The target is a bacterial DUF4242 domain-containing protein, or possibly one domain of it: MPRYVVERDLPDAGKLSSSDLQGISQKSCDVLEQLGPKVQWVESYVTDDKVYCVYISPDETLIRKHAELGEFPVTSIKEVKTIIDPTTAE

The starting binder is a nanobody: EVQLVESGGGLVQAGESLRLSCAASGSTSDIIEMGWYRQPPGKQREGVAAIYSSGLKMYAESVKGRFAISKANAKNTVYLQMNSLRPEDTAVYYCKVFIGKRSYWGQGTQVTVSS

The predicted pose of the binder on its target:
Amino acid sequence: MPRYVVERDLPDAGKLSSSDLQGISQKSCDVLEQLGPKVQWVESYVTDDKVYCVYISPDETLIRKHAELGEFPVTSIKEVKTIIDPTTAE
Amino acid sequence: EVQLVESGGGLVQAGESLRLSCAASGSTSDIIEMGWYRQPPGKQREGVAAIYSSGLKMYAESVKGRFAISKANAKNTVYLQMNSLRPEDTAVYYCKVFIGKRSYWGQGTQVTVSS
């Protein structure tokens, strides 16, 4: 099943409190429950002004619907074609 | 226990404005998020706008530039100013508050936008 990286512009994301992140995370989980088990949120990387979210989903449509239902900004959605790590060099 | 009371819905013509309000009462210490969702006829409930304790605001793409969320912390009240309304904004609008690890929902208020 395909993996996607979603880029989100969120000014001052790096200054969000743990309570704010809890609320954002709960909203994401609530929306995923509405969409069903086909889309899975893997993890998100919160930086100074951007959030990079990783999903497993059959297509990009469900990821856009997750963003629409949850009010999450979307700057780009990219399908992961391959994953590399140090073992790839061997 | 938290109780939410929504108000401000109604029937309006396209291009007009409405202002929704939602007052939270009861055990309202440490509100993390206040926001608005809507359920259009025959569709899933979708997020419209949210405001977090830090002041961060989030909006659905379809309402950016037309709707504005705000809050009055002293009154535990969240507002949604809805400008330039369109027929596709017709829905039941629900207030939501996230406190601790629980979400609380209002009863919903109908907004109908005629062409």
């Amino acid at each position: 099943m395909p993996r996607y990286v979603v880029e989100r512009d969120l000014p001052d994301a790096g200054k969000l409190s743990s309570s704010d992140l809890q609320g954002i995370s709960q909203k994401s989980c609530d929306v995923l429950e509405q969409l069903g088990p086909k889309v899975q949120w893997v993890e998100s990387y919160v930086t100074d002004d951007k959030v990079y979210c990783v999903y497993i989903s059959p297509d990009e449509t469900l990821i856009r619907k997750h963003a629409e239902l949850g009010e999450f900004p979307v700057t780009s959605i990219k399908e992961v074609k391959t994953i590399i790590d140090p073992t790839t060099a061997e | 226990e938290v109780q939410l009371v929504e108000s401000g819905g109604g029937l309006v013509q396209a291009g007009e404005s409405l202002r929704l309000s939602c007052a939270a009462s009861g055990s309202t210490s440490d509100i993390i998020e206040m926001g608005w969702y809507r359920q259009p006829p025959g569709k899933q409930r979708e997020g419209v706008a949210a405001i977090y304790s830090s002041g961060l605001k989030m909006y659905a793409e379809s309402v950016k530039g037309r709707f504005a969320i705000s809050k009055a912390n002293a009154k535990n009240t969240v507002y949604l100013q809805m400008n330039s309304l369109r027929p596709e904004d017709t829905a039941v609008y629900y207030c939501k508050v996230f406190i601790g690890k629980r979400s609380y929902w209002g009863q919903g208020t109908q907004v109908t936008v005629s062409s």

The site centres on a target helix bearing S19, D20, Q22, G23, I24, Q26, K27 and D30, flanked by the loop residues L10, P11, L16 and S17 and by the stretch from K65 to F72. The nanobody, numbered sequentially rather than by an antibody scheme, meets the helix with its CDR loops, while its framework lies against target L69 and E71. All structures and binding changes here are computed, not measured. Every substitution is in the binder, and each mutant is built on the current lead and compared with it.

We begin with I32→S and Y52→K. I32, in CDR1, rests on target S19, while Y52, in CDR2, covers target D20, G23 and I24 and hydrogen-bonds to K27. The pair is predicted to impair binding, and the model cannot place the mutant with confidence. Both changes give up nonpolar surface, and the lysine may also be repelled by target K27.

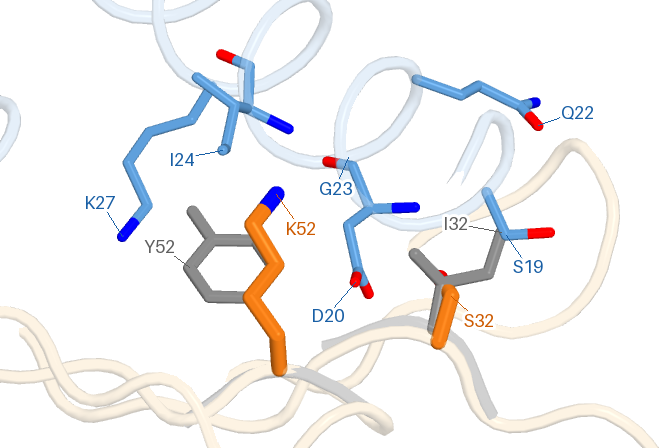
I32→S and Y52→K overlaid on the starting pose near target S19, D20 and K27, with old side chains gray, new ones orange and target residues blue. Here and below, any dashes link polar atoms that lie close in one sampled model; the text goes by what most predictions agree on, which may be fewer bonds.

The next mutant combines I32→S with Y52→E, putting an acid where the tyrosine meets target D20 and K27. This is also predicted to impair binding, with no reliable pose. Neither charge works in this pairing, which may point to lost packing, although the shared serine could account for both results.

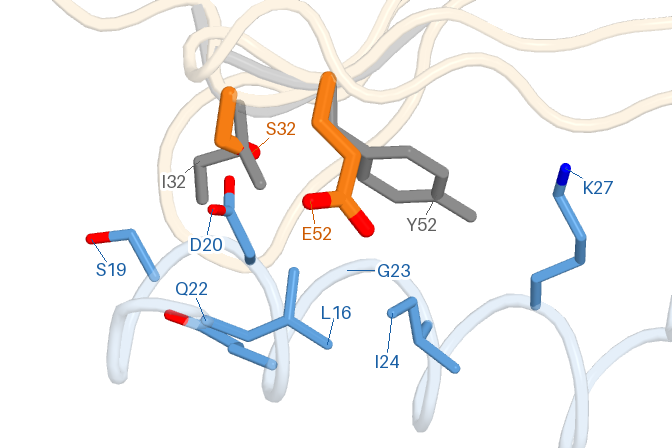
I32→S and Y52→E overlaid on the starting pose near target S19, D20, I24 and K27.

S53→Y and L56→F both lie in CDR2, where the serine hydrogen-bonds to target D20 and the leucine sits against target L10 and L16. Together they are predicted to improve binding, and the mutant becomes the current lead. Y53 lies on target S19 and bonds to D20 through its backbone, F56 retains both leucine contacts, and binder M58 now reaches target F72. The rings probably bury more surface, though their contributions cannot be separated.

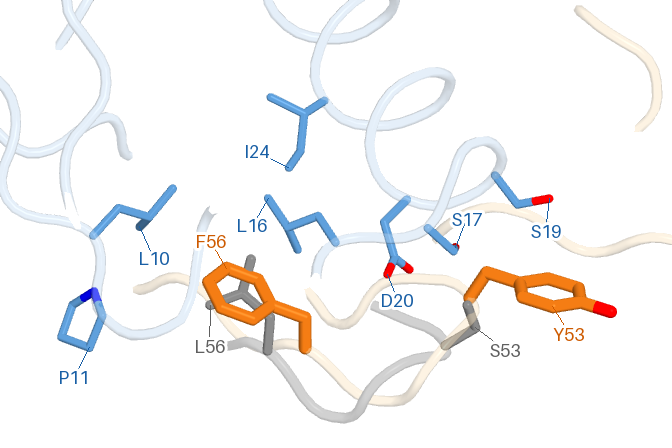
S53→Y and L56→F beside target L10, L16, S19 and D20.

I32→W enlarges the side chain on target S19, and S54→N replaces a CDR2 serine whose hydroxyl and backbone both bond to target D20. The prediction is a large loss of binding, without a dependable pose. Tryptophan may crowd the helix, or asparagine may disturb the bonding to D20.

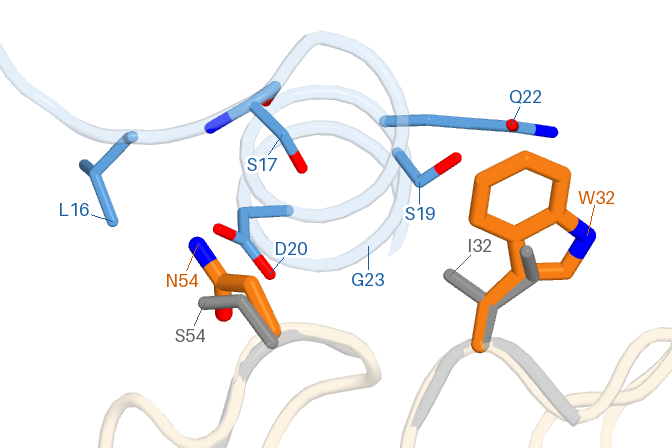
I32→W and S54→N overlaid on the lead's pose near target S19 and D20.

Now Y52→K is paired with F56→L, changing the ring on the target helix and the ring on target L10 and L16. These substitutions are predicted to impair binding severely, and no convincing complex emerges. Leucine at 56 was compatible with the starting pose, so the lysine is the likelier cause.

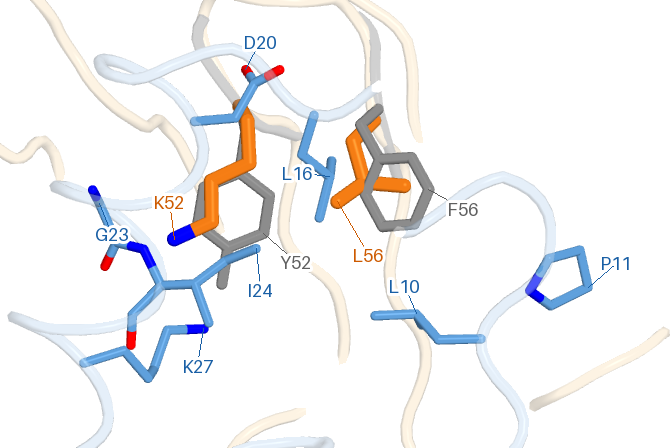
Y52→K and F56→L overlaid on the lead's pose near target L10, L16, I24 and K27.

S54→E, on its own, replaces the hydroxyl that bonds to target D20. It is predicted to impair binding. The glutamate keeps the backbone bond and finds target S17, but the side-chain bond to D20 goes, and binder I32 and Y53 both slip off target S19. Presumably an acid is a poor neighbour for the aspartate, which suits a small hydrogen-bond donor.

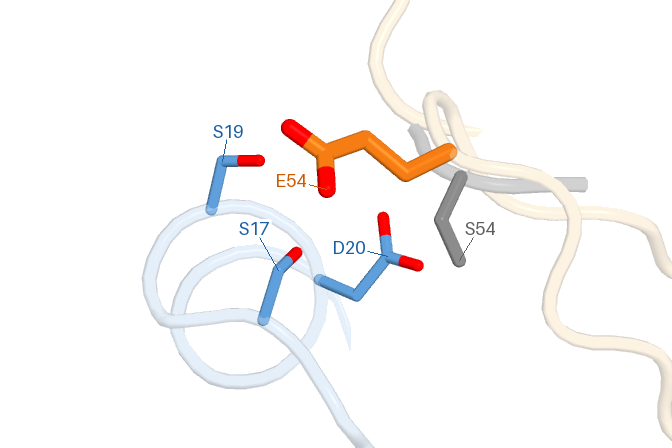
S54→E beside target S17, S19 and D20.

F56→Y adds a hydroxyl to the ring lying against target L10 and L16. Predicted binding improves, and this becomes the current lead, carrying Y53 and Y56. The tyrosine stays on L16 and hydrogen-bonds to the backbone of target P11, while binder M58 picks up target L10. The edge of this greasy patch seems to suit a ring with a polar tip that can reach exposed main chain.

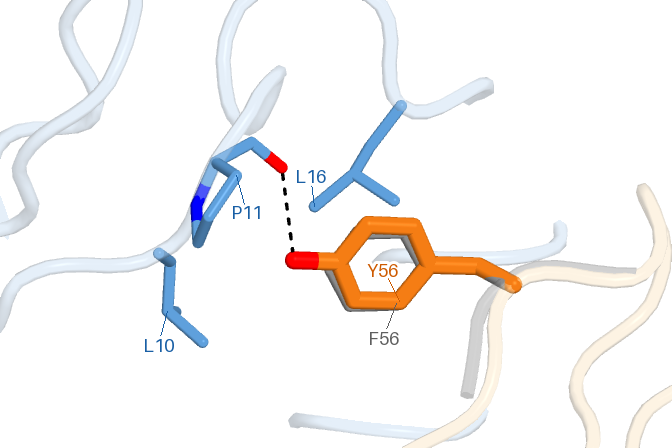
F56→Y beside target L10, P11 and L16.

Y56→V removes that ring from target P11 and L16, and F98→H alters a CDR3 residue spread over target Q22, G23 and Q26. The combination is predicted to impair binding sharply. Valine contacts target L10, D12 and L16 but loses the bond to P11, and histidine only grazes G23. Either the missing bond or the poorer coverage of the helix could be responsible.

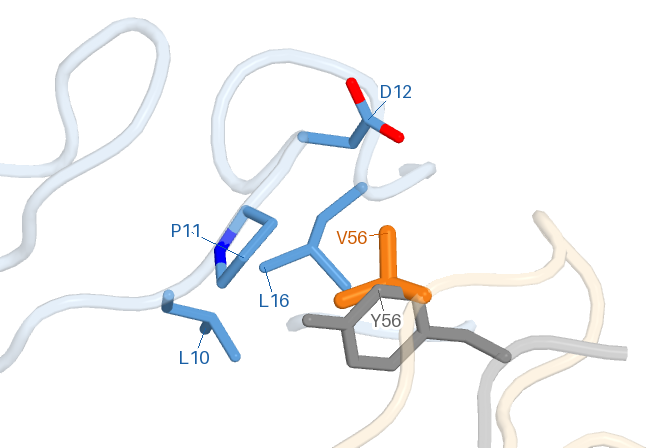
Y56→V beside target L10, P11, D12 and L16.

Y52→N is a single change to the ring that, in this lead, covers target D20, G23 and I24. Modelled binding falls steeply and the pose becomes uncertain, so losing this tyrosine is enough by itself. Glycine has no side chain and leaves a flat patch on the helix, which a ring can probably cover far better than a short polar group.

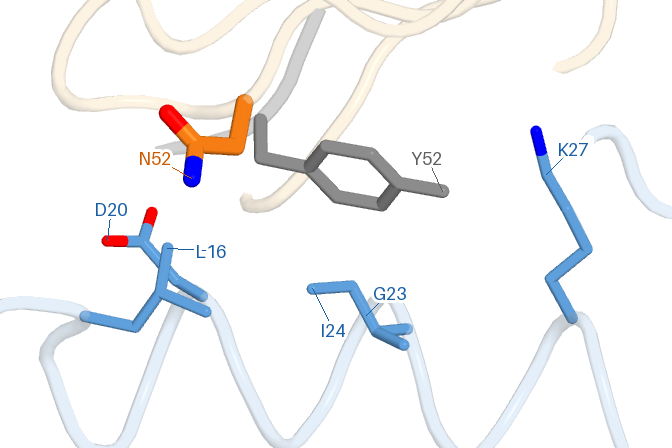
Y52→N overlaid on the lead's pose near target D20, G23, I24 and K27.

In CDR3, F98→Y adds a hydroxyl to the ring on target Q22, G23 and Q26, and G100→R replaces a glycine that now has no consistent contact. The pair is predicted to impair binding greatly. Y98 moves onto target K27 and hydrogen-bonds to D30, and R100 forms a salt bridge with D30. However, the whole binder shifts and loses its framework backbone bonds to target L69 and E71. The new polar contacts apparently do not repay that displacement.

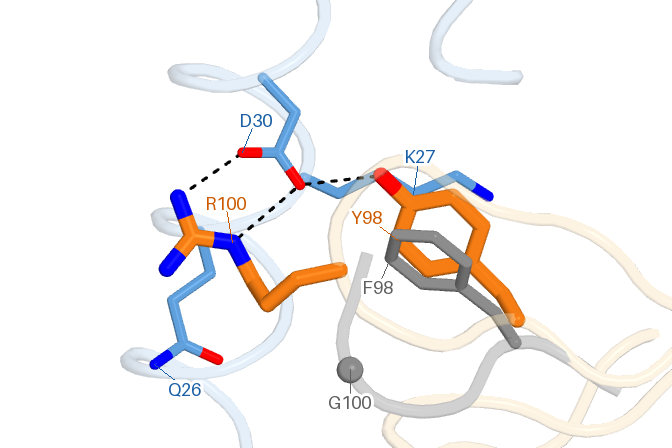
F98→Y and G100→R near target Q26, K27 and D30, with the earlier binder overlaid on the new pose.

Y53→W and S54→E change the neighbours that sit on target S19 and bond to D20. A major drop in binding is predicted, and no pose can be trusted. The glutamate was already unfavourable alone, and the larger ring may compound the problem.

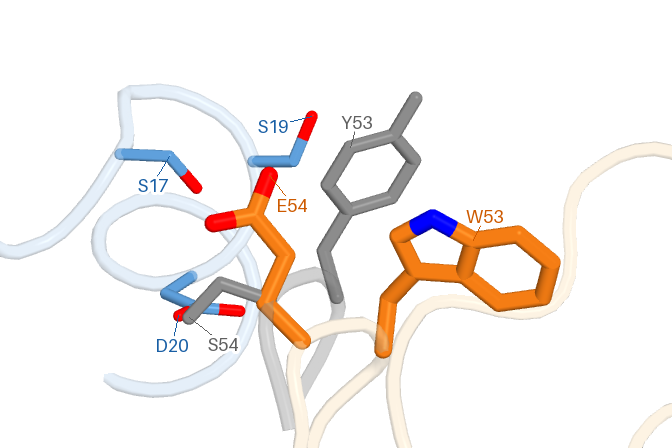
Y53→W and S54→E beside target S17, S19 and D20.

Y53→D and Y56→E put acids in place of the tyrosine at target S19 and D20 and the one at target P11 and L16. They are predicted to impair binding heavily, leaving the placement unresolved. Likely causes are the loss of both rings and the added negative charge near target D12 and D20.

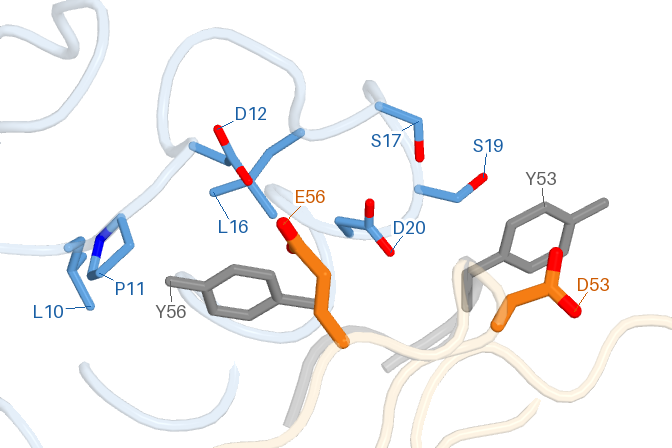
Y53→D and Y56→E overlaid on the lead's pose near target L10, D12, L16 and D20.

Y56→E next comes with F98→W, removing the ring that bonds to target P11 and enlarging the one on target Q22, G23 and Q26. Predicted binding is far weaker, again without a credible pose. A carboxylate is ill suited to the leucine patch, so this says little about tryptophan itself.

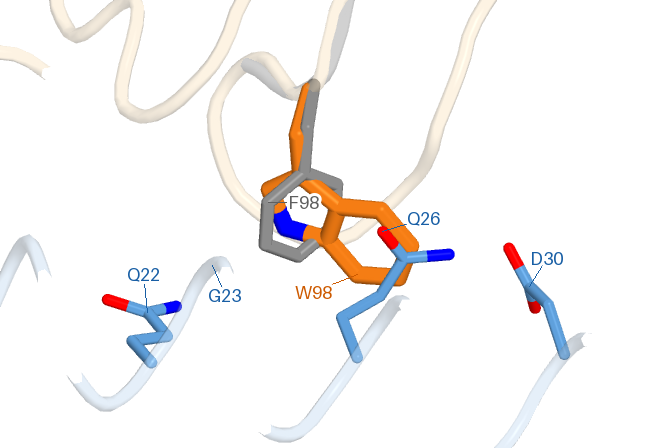
F98→W overlaid on the lead's pose near target Q22, G23, Q26 and D30.

I32→L and F98→L place leucines where isoleucine touches target S19 and phenylalanine covers target Q22, G23 and Q26. This is predicted to improve binding greatly, and both join Y53 and Y56 in the current lead. L32 extends across S19, Q22 and G23, while L98 keeps G23 and Q26. Binder K101 also settles against Q26, though binder K96 and S103 lose their hydrogen bonds to it. The leucines may share the helix surface more snugly, with the smaller residue at 98 making room for 32, but neither is tested alone.

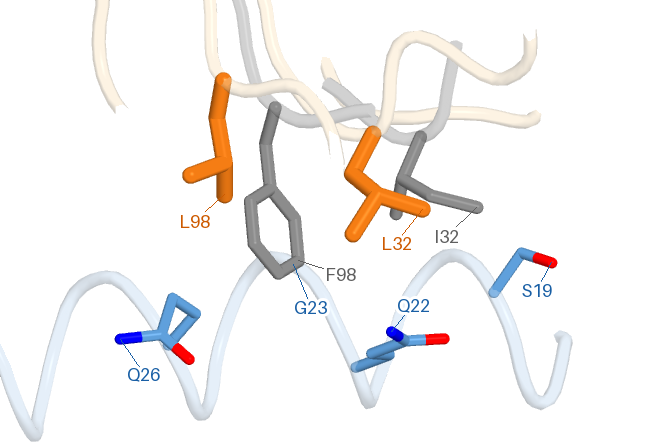
I32→L and F98→L beside target S19, Q22, G23 and Q26.

S103→I changes a CDR3 serine that only brushes target D30. It is predicted to impair binding strongly. The isoleucine presses against D30, binder Y53 loses its packing against target D20, and binder E46 comes close to the like-charged target E68. Covering a carboxylate with hydrocarbon probably carries a cost, although the contacts do not fully explain so large an effect.

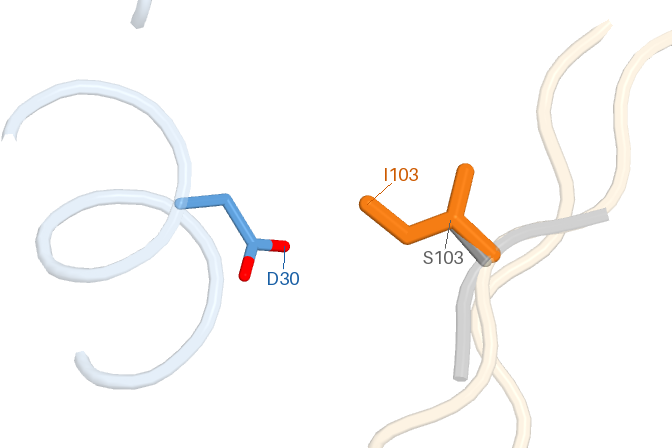
S103→I beside target D30.

Y53→S removes the ring from target S19 and D20, and S103→T adds a methyl group at the fringe near target D30. The model predicts weaker binding. S53 still touches S19, now with a hydrogen bond, and keeps its backbone bond to D20 but no longer packs against it; T103 scarcely reaches D30. The cost could come from the lost ring or from branching at 103.

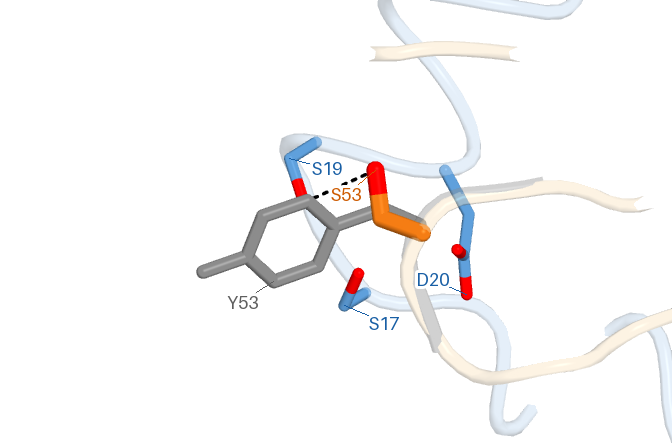
Y53→S beside target S17, S19 and D20.

Y52→A trims the tyrosine that lies on target G23 and I24 and bonds to K27, while G100→R replaces a glycine in slight contact with target Q26. The mutant is predicted to impair binding severely and has no well-defined pose. That fits every other replacement of Y52, though the arginine may contribute.

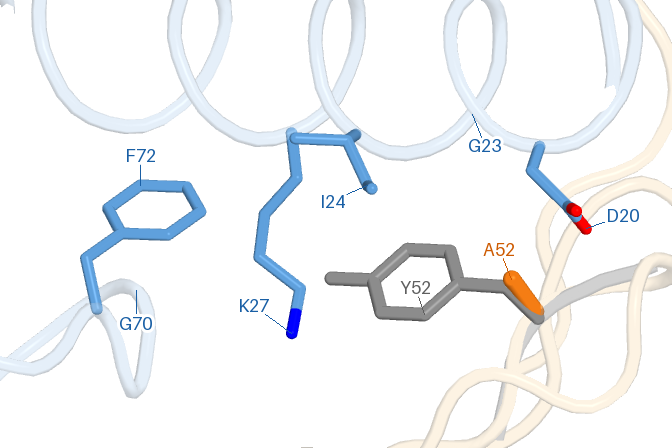
Y52→A overlaid on the lead's pose near target D20, G23, I24 and K27.

The best design overall carries I32→L, S53→Y, L56→Y and F98→L. It has a confidently modelled interface and is predicted to bind far better than the start. Its sequence is: EVQLVESGGGLVQAGESLRLSCAASGSTSDILEMGWYRQPPGKQREGVAAIYYSGYKMYAESVKGRFAISKANAKNTVYLQMNSLRPEDTAVYYCKVLIGKRSYWGQGTQVTVSS

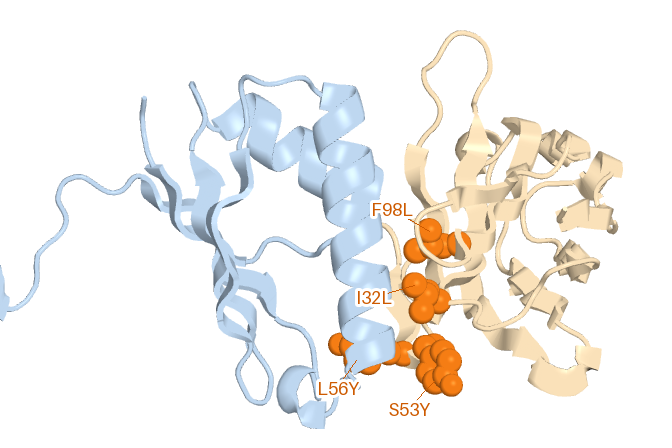
The final complex, with the target pale blue, the binder pale orange and the side chains that differ from the start as orange spheres.

For this target, the predictions favour close, largely nonpolar coverage of the helix around G23. That means tyrosine at binder position 52, over target G23 and I24, and leucines together at 32 and 98, spanning target S19 to Q26. They also favour tyrosine at 53 against target S19 and D20, serine at 54 to bond with D20, and tyrosine at 56 to cover the target's L10 and L16 and reach the P11 backbone. Binder E33, M58 and V48 keep their respective contacts with target K27, the L10/I24/F72 surface and the E71 backbone, but are never varied.

The predictions argue against replacing binder Y52, placing acids in CDR2 near target D20 or the leucine patch, and putting a branched hydrophobe at 103 against target D30. Tryptophans and R100 appear only in paired substitutions that fare poorly, so the case against them is less certain. New polar contacts with D30 are not favoured when they come at the price of shifting the binder.